# Tuning a nanobody against a hydrogenase maturation protease

The starting design is a nanobody set against a hydrogenase maturation protease from Methanomicrobiales. All structures and outcomes here come from computation, not from measurements of binding.

Target: MADKKTRIIACGNPLMGNDGVGPAVLDCLLADHPDLDAVEGGLGGLGLLPLIEDYDRVIIIDAMTGYGRKGDVRIFREPPDSRFFPMSLHDIGVVEALAVAKEIGYTTEVIIIAVEGGVIDTFGDTLDPEVRAVVPRVCRMVLEEWEKG

Starting design: QVQLVESGGGSVQAGGSLRLSCAASGSTDGIELMGWFRQAPGKEREGVAALDLGEDILYYADSVKGRFTVSLDNAKNTVYLQMNSLKPEDTALYYCAALGYSLDEDGTPRPEIYWGQGTQVTVSA

Folding the sequences together gives this model.
Amino acid sequence: MADKKTRIIACGNPLMGNDGVGPAVLDCLLADHPDLDAVEGGLGGLGLLPLIEDYDRVIIIDAMTGYGRKGDVRIFREPPDSRFFPMSLHDIGVVEALAVAKEIGYTTEVIIIAVEGGVIDTFGDTLDPEVRAVVPRVCRMVLEEWEKG
Amino acid sequence: QVQLVESGGGSVQAGGSLRLSCAASGSTDGIELMGWFRQAPGKEREGVAALDLGEDILYYADSVKGRFTVSLDNAKNTVYLQMNSLKPEDTALYYCAALGYSLDEDGTPRPEIYWGQGTQVTVSA
């Protein structure tokens, strides 16, 4: 291939509190870079497979639960093993889908940028202040990772 | 496109009951979640109750748990909010909301949030 094809995929439910952090970062990305290949991934699961199958590299933005304070950010350069990295039900769906992709022969490089959202059990269309405050920094982190490809 | 039309708002005395309805029409097959938000004057909008249609999970704000019940009539594409034991602090404009997903031309999910116009609930002491 002459060029690496990279896509950004933002997962999360915008009506479930801090699970909306992925969509919020996507809005931030597209506000300044409207031509960027950055799309909604929905709630994860096997629906991710069509979004990644033709790409050399994907950057997934997702929420995580139980790994620190709200708004903490981690980068995973390989999909985490679910046995050693318990994530929300939403995040488990992403990890499961990535395992299936590997099983059926996809060679896509996957980078996950995860934001700690705390316990996600609140119906609401806003982010907690601690999570909202990191959206601009996560947006920049995603752009930096995108530029490395 | 999905249209949401609320009805059932009104004035009641504390301790009373009301039932709100939200009728959905249009392209409703992609709706994954329906629910109710409310906003009192000078306050931020807050989620009240919702039904996750894919998981059959119900969500309730702590302030309404045990008093409000959300339910769905699939035959009428209508979500209800039964509000019992109403308190003056339940006074607000109540909005129906729905989250739907459709696929664009290349199979990418496109989430849309649909809002009704709102229906007023007033609870007097």
């Amino acid at each position: 291939m002459a060029d690496k094809k990279t896509r950004i995929i933002a997962c999360g439910n915008p009506l479930m509190g801090n699970d909306g952090v992925g969509p919020a970062v996507l809005d931030c990305l597209l506000a300044d870079h409207p031509d960027l290949d950055a799309v909604e991934g929905g709630l994860g699961g096997l629906g991710l497979l069509p979004l990644i199958e033709d790409y050399d590299r994907v950057i997934i933005i997702d929420a995580m639960t139980g790994y620190g304070r709200k708004g903490d950010v981690r980068i995973f350069r390989e999909p985490p093993d679910s046995r050693f990295f318990p994530m929300s039900l939403h995040d488990i769906g992403v990890v499961e889908a990535l395992a299936v992709a590997k099983e059926i022969g996809y060679t896509t490089e996957v980078i996950i940028i995860a934001v700690e959202g705390g316990v996600i059990d609140t119906f609401g269309d806003t982010l907690d202040p601690e999570v909202r405050a990191v959206v601009p920094r996560v947006c920049r982190m995603v752009l930096e990772e995108w530029e490395k490809g | 496109q999905v249209q949401l039309v609320e009805s059932g708002g009104g004035s009641v005395q504390a301790g009373g009951s009301l039932r709100l309805s939200c009728a959905a029409s249009g392209s409703t097959d992609g709706i994954e979640l329906m629910g109710w938000f409310r906003q009192a004057p000078g306050k931020e909008r807050e989620g009240v109750a919702a039904l996750d249609l894919g998981e059959d999970i119900l969500y309730y704000a702590d302030s309404v748990k045990g008093r409000f019940t959300v339910s769905l009539d699939n035959a009428k594409n209508t979500v209800y909010l039964q509000m019992n034991s109403l308190k003056p602090e339940d006074t607000a404009l109540y909005y129906c909301a729905a989250l739907g997903y459709s696929l664009d031309e290349d199979g990418t999910p496109r989430p849309e949030i649909y809002w009704g116009q709102g229906t007023q609930v007033t609870v007097s002491a």

Residues are numbered sequentially along each chain, not by an antibody scheme. The binder's Leu33 (CDR1), Phe37 (framework), Ala50 and Tyr59 (CDR2), and Leu99 and Ile113 (CDR3) cover a nonpolar patch formed by target loop residues Pro14, Leu15, Met16 and Phe123. Framework Arg45 forms a salt bridge with target Asp125. The binder's CDR3 also lays Tyr101 on target Gly42, Thr108 on Val39 and Leu51, Pro109 on Leu51, and Pro111 on Glu40.

Each design is compared with the parent, the best design so far.

## T108N

Problem: True or false: T108N is predicted to bind less tightly than the parent.

Solution: False; predicted binding is roughly equal, so the parent stays. Asn108 keeps threonine's contact with target Leu51 but loses Val39, which seems to matter little.

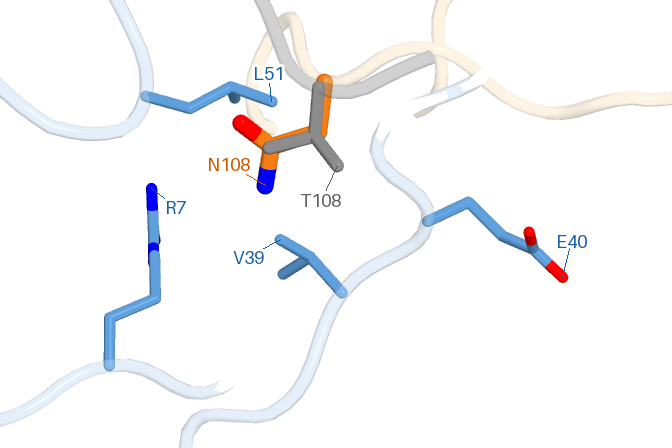
T108N near target Val39 and Leu51, with the old side chain gray, the new one orange and target residues blue. Throughout, dashed lines are the polar contacts of just the one model drawn; the text follows the consensus of the predictions, so the two can differ.

## L33P + Y59E + L99Y + T108V

Problem: Is any binding benefit expected from these replacements?

Solution: None; they are a large predicted liability and are dropped. No reliable pose emerges. Three of them alter residues covering the target's nonpolar patch, but the blame cannot be divided.

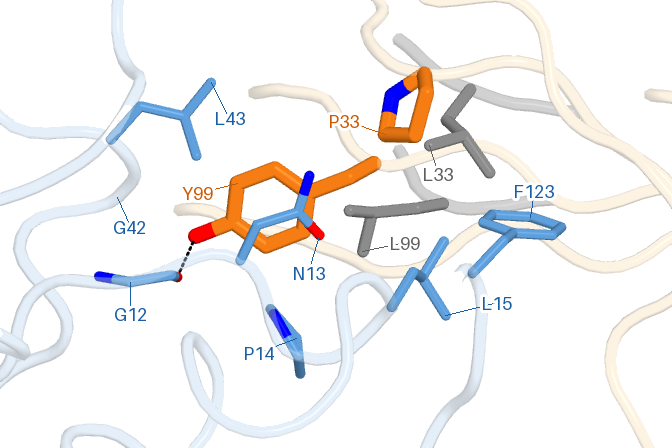
L99Y and L33P with target Pro14, Leu15 and Phe123.

## I113Y

Problem: Predict the consequence of I113Y for target engagement.

Solution: Probably weaker engagement, so Ile113 stays. Isoleucine rests on target Pro14 and Leu15, tyrosine only on Pro14. The binder's Leu99 also loses Pro14, and its Glu55 nears the like-charged target Asp91. The larger ring may unsettle the fit.

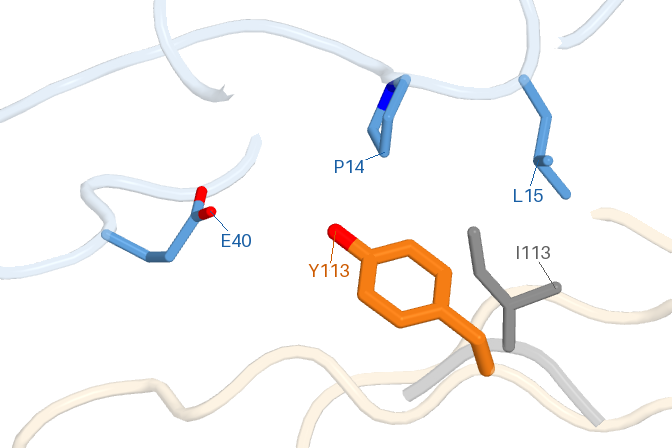
I113Y beside target Pro14 and Leu15.

## L99S + G107F + P111H + I113W

Problem: Do these replacements make a better or a worse predicted binder?

Solution: A far worse one, which is discarded. The complex has no dependable pose. Shrinking Leu99 while enlarging Ile113 plausibly spoils their shared grip on target Pro14 and Leu15, though the other replacements may contribute.

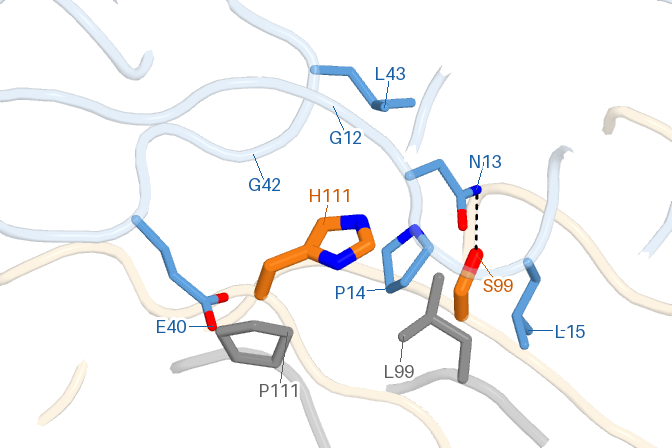
P111H and L99S near target Pro14, Leu15 and Glu40.

## L33M

Problem: Tell me whether L33M leaves modelled binding better or worse than the parent's.

Solution: Better, and this becomes the parent. Met33 retains leucine's contacts with target Leu15 and Phe123 and adds Met16, while binder Trp115 settles against target Asp125. A longer, unbranched nonpolar chain probably follows the patch more closely.

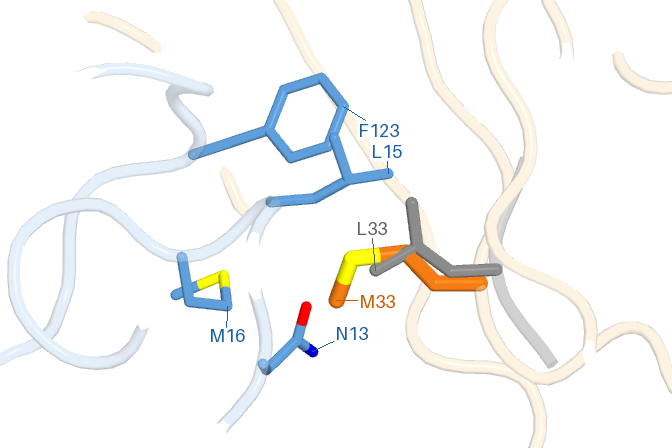
L33M among target Leu15, Met16 and Phe123.

## P111Q

Problem: True or false: P111Q is predicted to bind less tightly than the parent.

Solution: False; it is predicted to bind more tightly and is carried forward. Gln111 still lies against target Glu40, but adds a side-chain hydrogen bond to the backbone of target Gly12 and a bond from its own backbone to Glu40. Proline has neither a polar side chain nor a backbone NH. These bonds appear to outweigh binder Thr108's lost packing on target Val39.

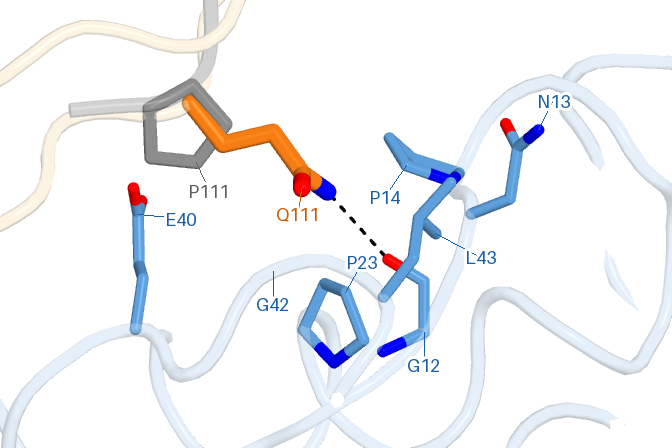
P111Q with target Gly12 and Glu40.

## A50N + L99F + Y101Q + P109N

Problem: Is any binding benefit expected here?

Solution: No; predicted binding falls sharply, and the parent stays. No credible pose is found. Ala50 faced target Phe123 and Leu99 faced Pro14, so added polarity or bulk there may be disruptive, but neither is tested alone.

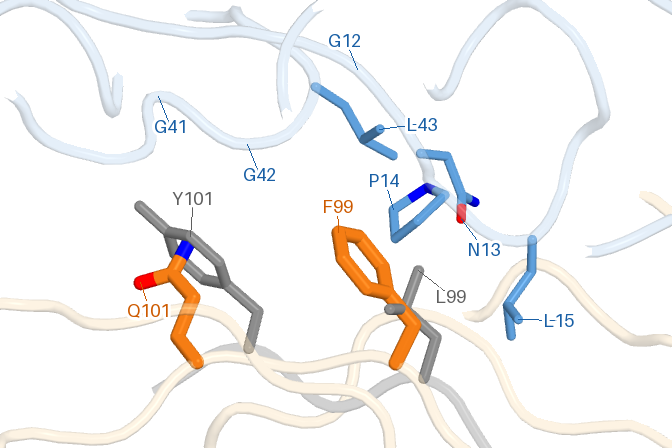
L99F and Y101Q near target Pro14 and Gly42.

## G35N + Y59L + Y101M + P109L

Problem: Predict the consequence of this set for target engagement.

Solution: Probably much weaker engagement, so it is dropped. Asn35 meets target Leu15, Leu59 trades Met16 for Leu89 and Phe123, Met101 keeps Gly42, and Leu109 only grazes Glu40 and Leu51. The binder's Met33 and Phe37 both lose target Phe123, and Met33 also loses Leu15. The new contacts seem to come at the expense of the central packing.

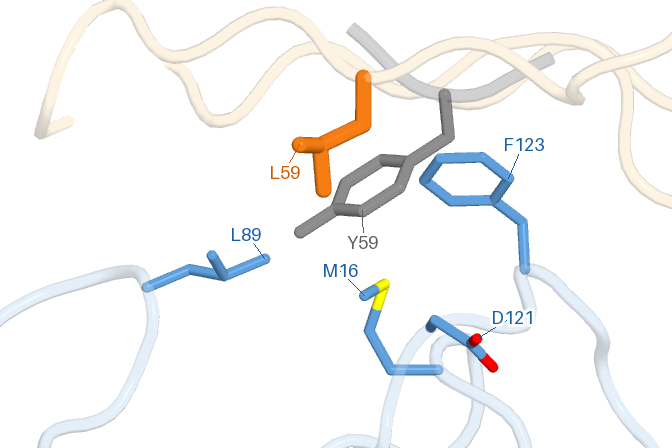
Y59L with target Met16, Leu89 and Phe123.

## M33G + G35D + A98V + L99P

Problem: Would you expect a better or a worse binder?

Solution: A far worse predicted binder, without a reliable pose; the parent stands. Gly33 removes a side chain from the target's nonpolar patch and Asp35 puts charge beside it. Either could hurt, as could the CDR3 replacements.

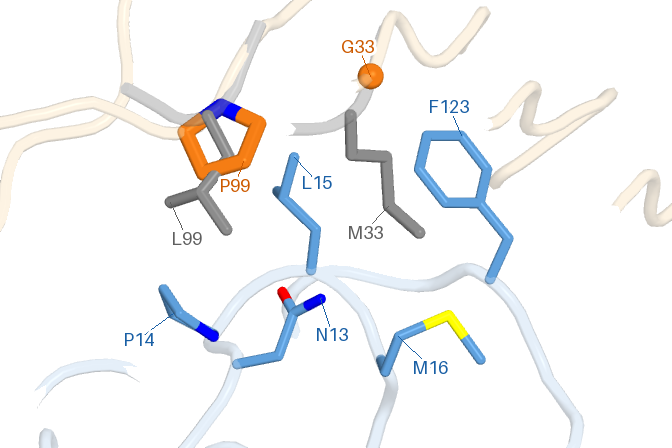
M33G and L99P laid onto the parent's pose, near target Pro14, Leu15, Met16 and Phe123.

## M33N

Problem: Tell me whether M33N leaves modelled binding better or worse.

Solution: Worse, so Met33 stays. Methionine covered target Leu15, Met16 and Phe123, whereas asparagine merely brushes Asn13 and Leu15. Binder Tyr59 shifts from target Met16 to Thr122, and binder Phe37 and Trp115 lose target Asp125. A short polar side chain seems unable to hold this patch.

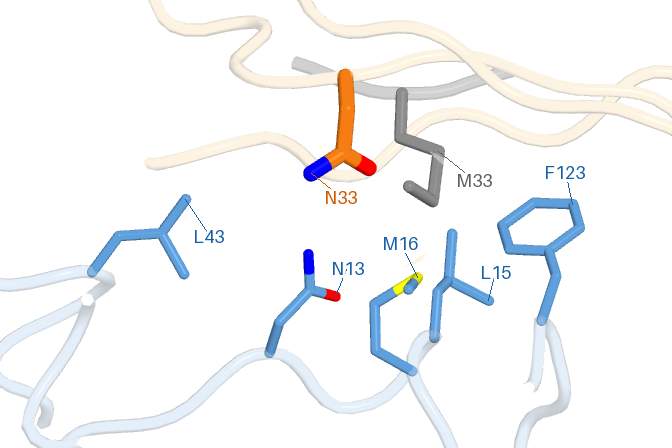
M33N near target Asn13, Leu15, Met16 and Phe123.

## E32S + Y59T + A98T + L99A

Problem: True or false: this design is predicted to bind less tightly than the parent.

Solution: True, by a wide margin, and it is discarded. Its pose is unresolved. Shortening Tyr59 and Leu99 may uncover target Met16 and Pro14, although no replacement is isolated.

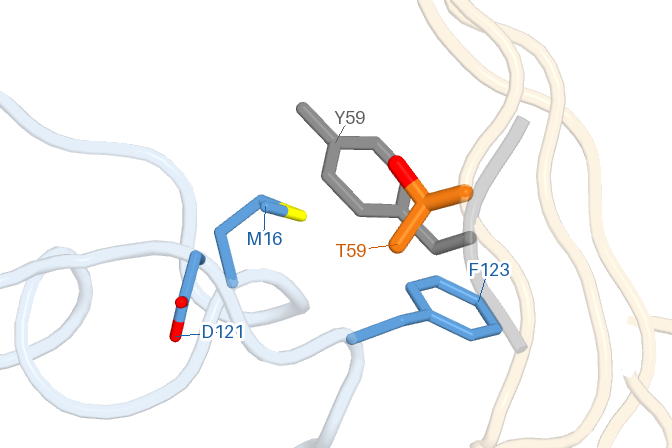
Y59T with target Met16, Asp121 and Phe123.

## P109I

Problem: Is any binding benefit expected from P109I?

Solution: No predicted benefit and no harm, so Pro109 stays. Isoleucine keeps target Leu51 and adds Gly41. Binder Tyr101 gains target Leu43, and binder Gln111 gains Pro14 but loses its hydrogen bond to Gly12. Gains and loss may cancel.

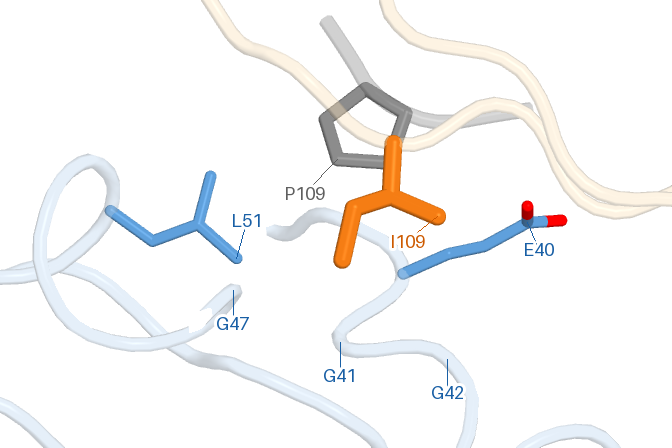
P109I beside target Gly41 and Leu51.

## Y101Q

Problem: Predict the consequence of Y101Q for target engagement.

Solution: Probably no change, and the parent is retained. Gln101 gives up tyrosine's contact with target Gly42, which binder Gln111 picks up. The ring appears dispensable.

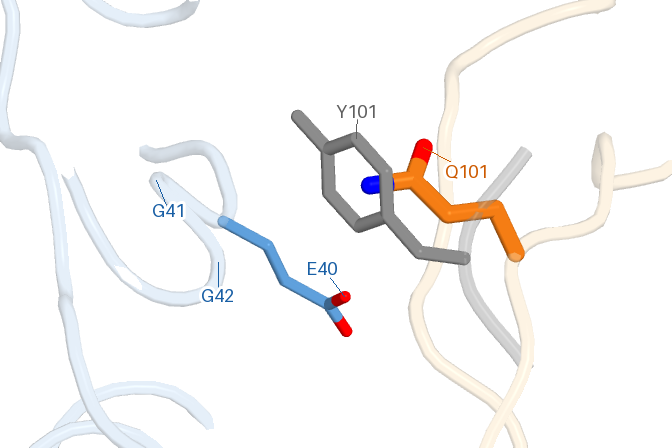
Y101Q near target Glu40, Gly41 and Gly42.

## M34A + D56N + Y101Q + T108L

Problem: Do these replacements make a better or a worse predicted binder?

Solution: A better one, and all four enter the parent. Positions 34 and 56 make no lasting target contact before or after. Gln101 skims target Gly42 and Leu43, and Leu108 lightly touches Arg7, Val39 and Leu51. Binder Gln111 gains target Gly42, while Met33 loses Leu15. These contacts do not explain the gain, and Y101Q alone was neutral.

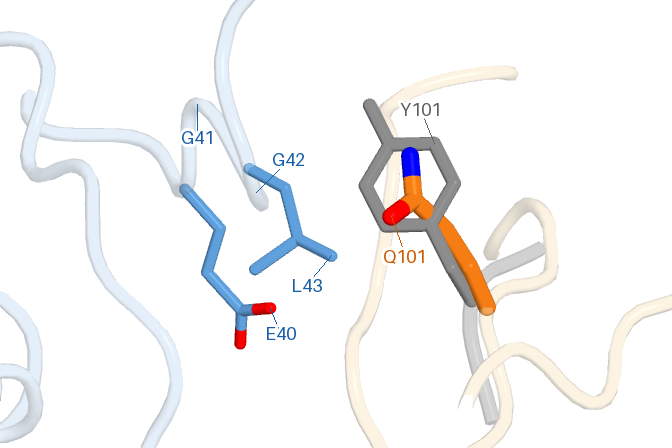
Y101Q with target Gly42 and Leu43.

## G35L + Y59T + P109H + R110F

Problem: Tell me whether this set leaves modelled binding better or worse.

Solution: Far worse, with no trustworthy pose, so it is dropped. In the parent, Arg110 forms a salt bridge with target Glu40, which phenylalanine cannot make, and Tyr59 rests on target Met16 and Asp121. Both losses are plausible but unproven causes.

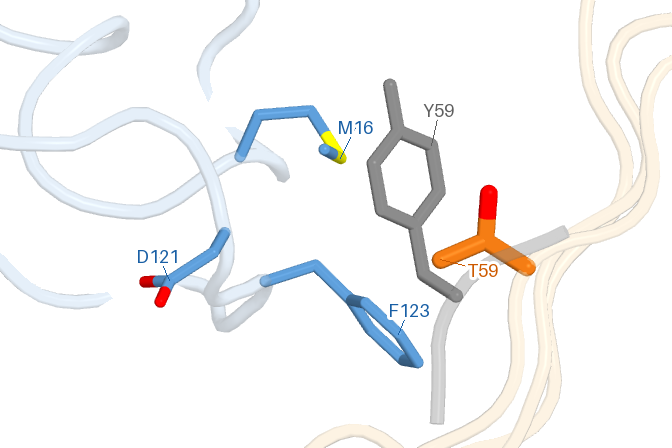
Y59T near target Met16, Asp121 and Phe123.

## M33F

Problem: True or false: M33F is predicted to bind less tightly than the parent.

Solution: True, so Met33 remains. Phenylalanine keeps target Met16 and Phe123 and even regains Leu15, so the contacts alone do not account for the decline. A rigid ring may fit less comfortably than flexible methionine.

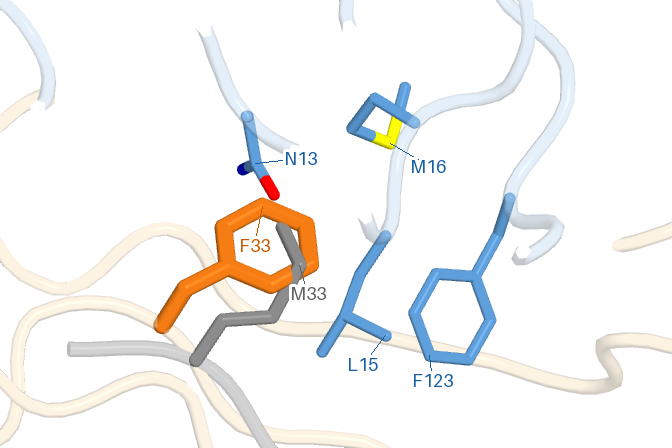
M33F among target Leu15, Met16 and Phe123.

## E32I

Problem: Is any binding benefit expected from E32I?

Solution: Neither benefit nor harm is predicted, and Glu32 stays. Both side chains lie against target Leu43, and binder Leu99 regains target Leu15. The charge at position 32 seems unimportant.

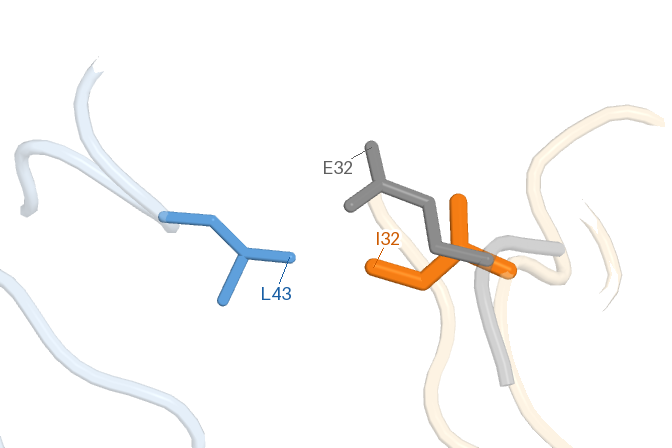
E32I beside target Leu43.

## What the target wants

The best design carries L33M + M34A + D56N + Y101Q + T108L + P111Q. It has a confidently modelled interface and is predicted to bind far better than the start.

Final design: QVQLVESGGGSVQAGGSLRLSCAASGSTDGIEMAGWFRQAPGKEREGVAALDLGENILYYADSVKGRFTVSLDNAKNTVYLQMNSLKPEDTALYYCAALGQSLDEDGLPRQEIYWGQGTQVTVSA

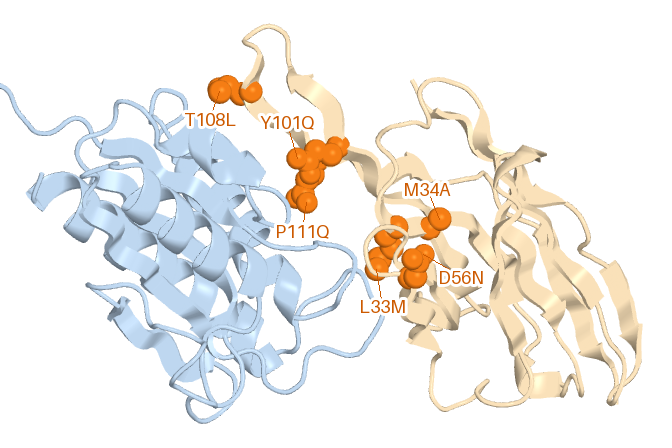
The final complex, with the target pale blue, the binder pale orange and side chains that differ from the start as orange spheres.

The predictions favor close nonpolar cover of target Pro14, Leu15, Met16 and Phe123, supplied by binder Met33, Phe37, Ala50, Tyr59, Leu99 and Ile113. At position 33, flexible methionine beats leucine, polar asparagine and aromatic phenylalanine. At 113, isoleucine beats tyrosine.

Around that patch, they favor glutamine at binder position 111, hydrogen bonding to target Gly12 and Glu40. The best design also pairs binder Arg45 with target Asp125 and binder Arg110 with target Glu40, though neither salt bridge is tested alone. Binder positions 32, 101, 108 and 109 tolerate the single replacements tried.

The predictions argue against short polar or aromatic side chains at 33, and for caution with binder Gly35, Tyr59 and Leu99. Every design altering one of those three fares far worse, although always with other replacements present.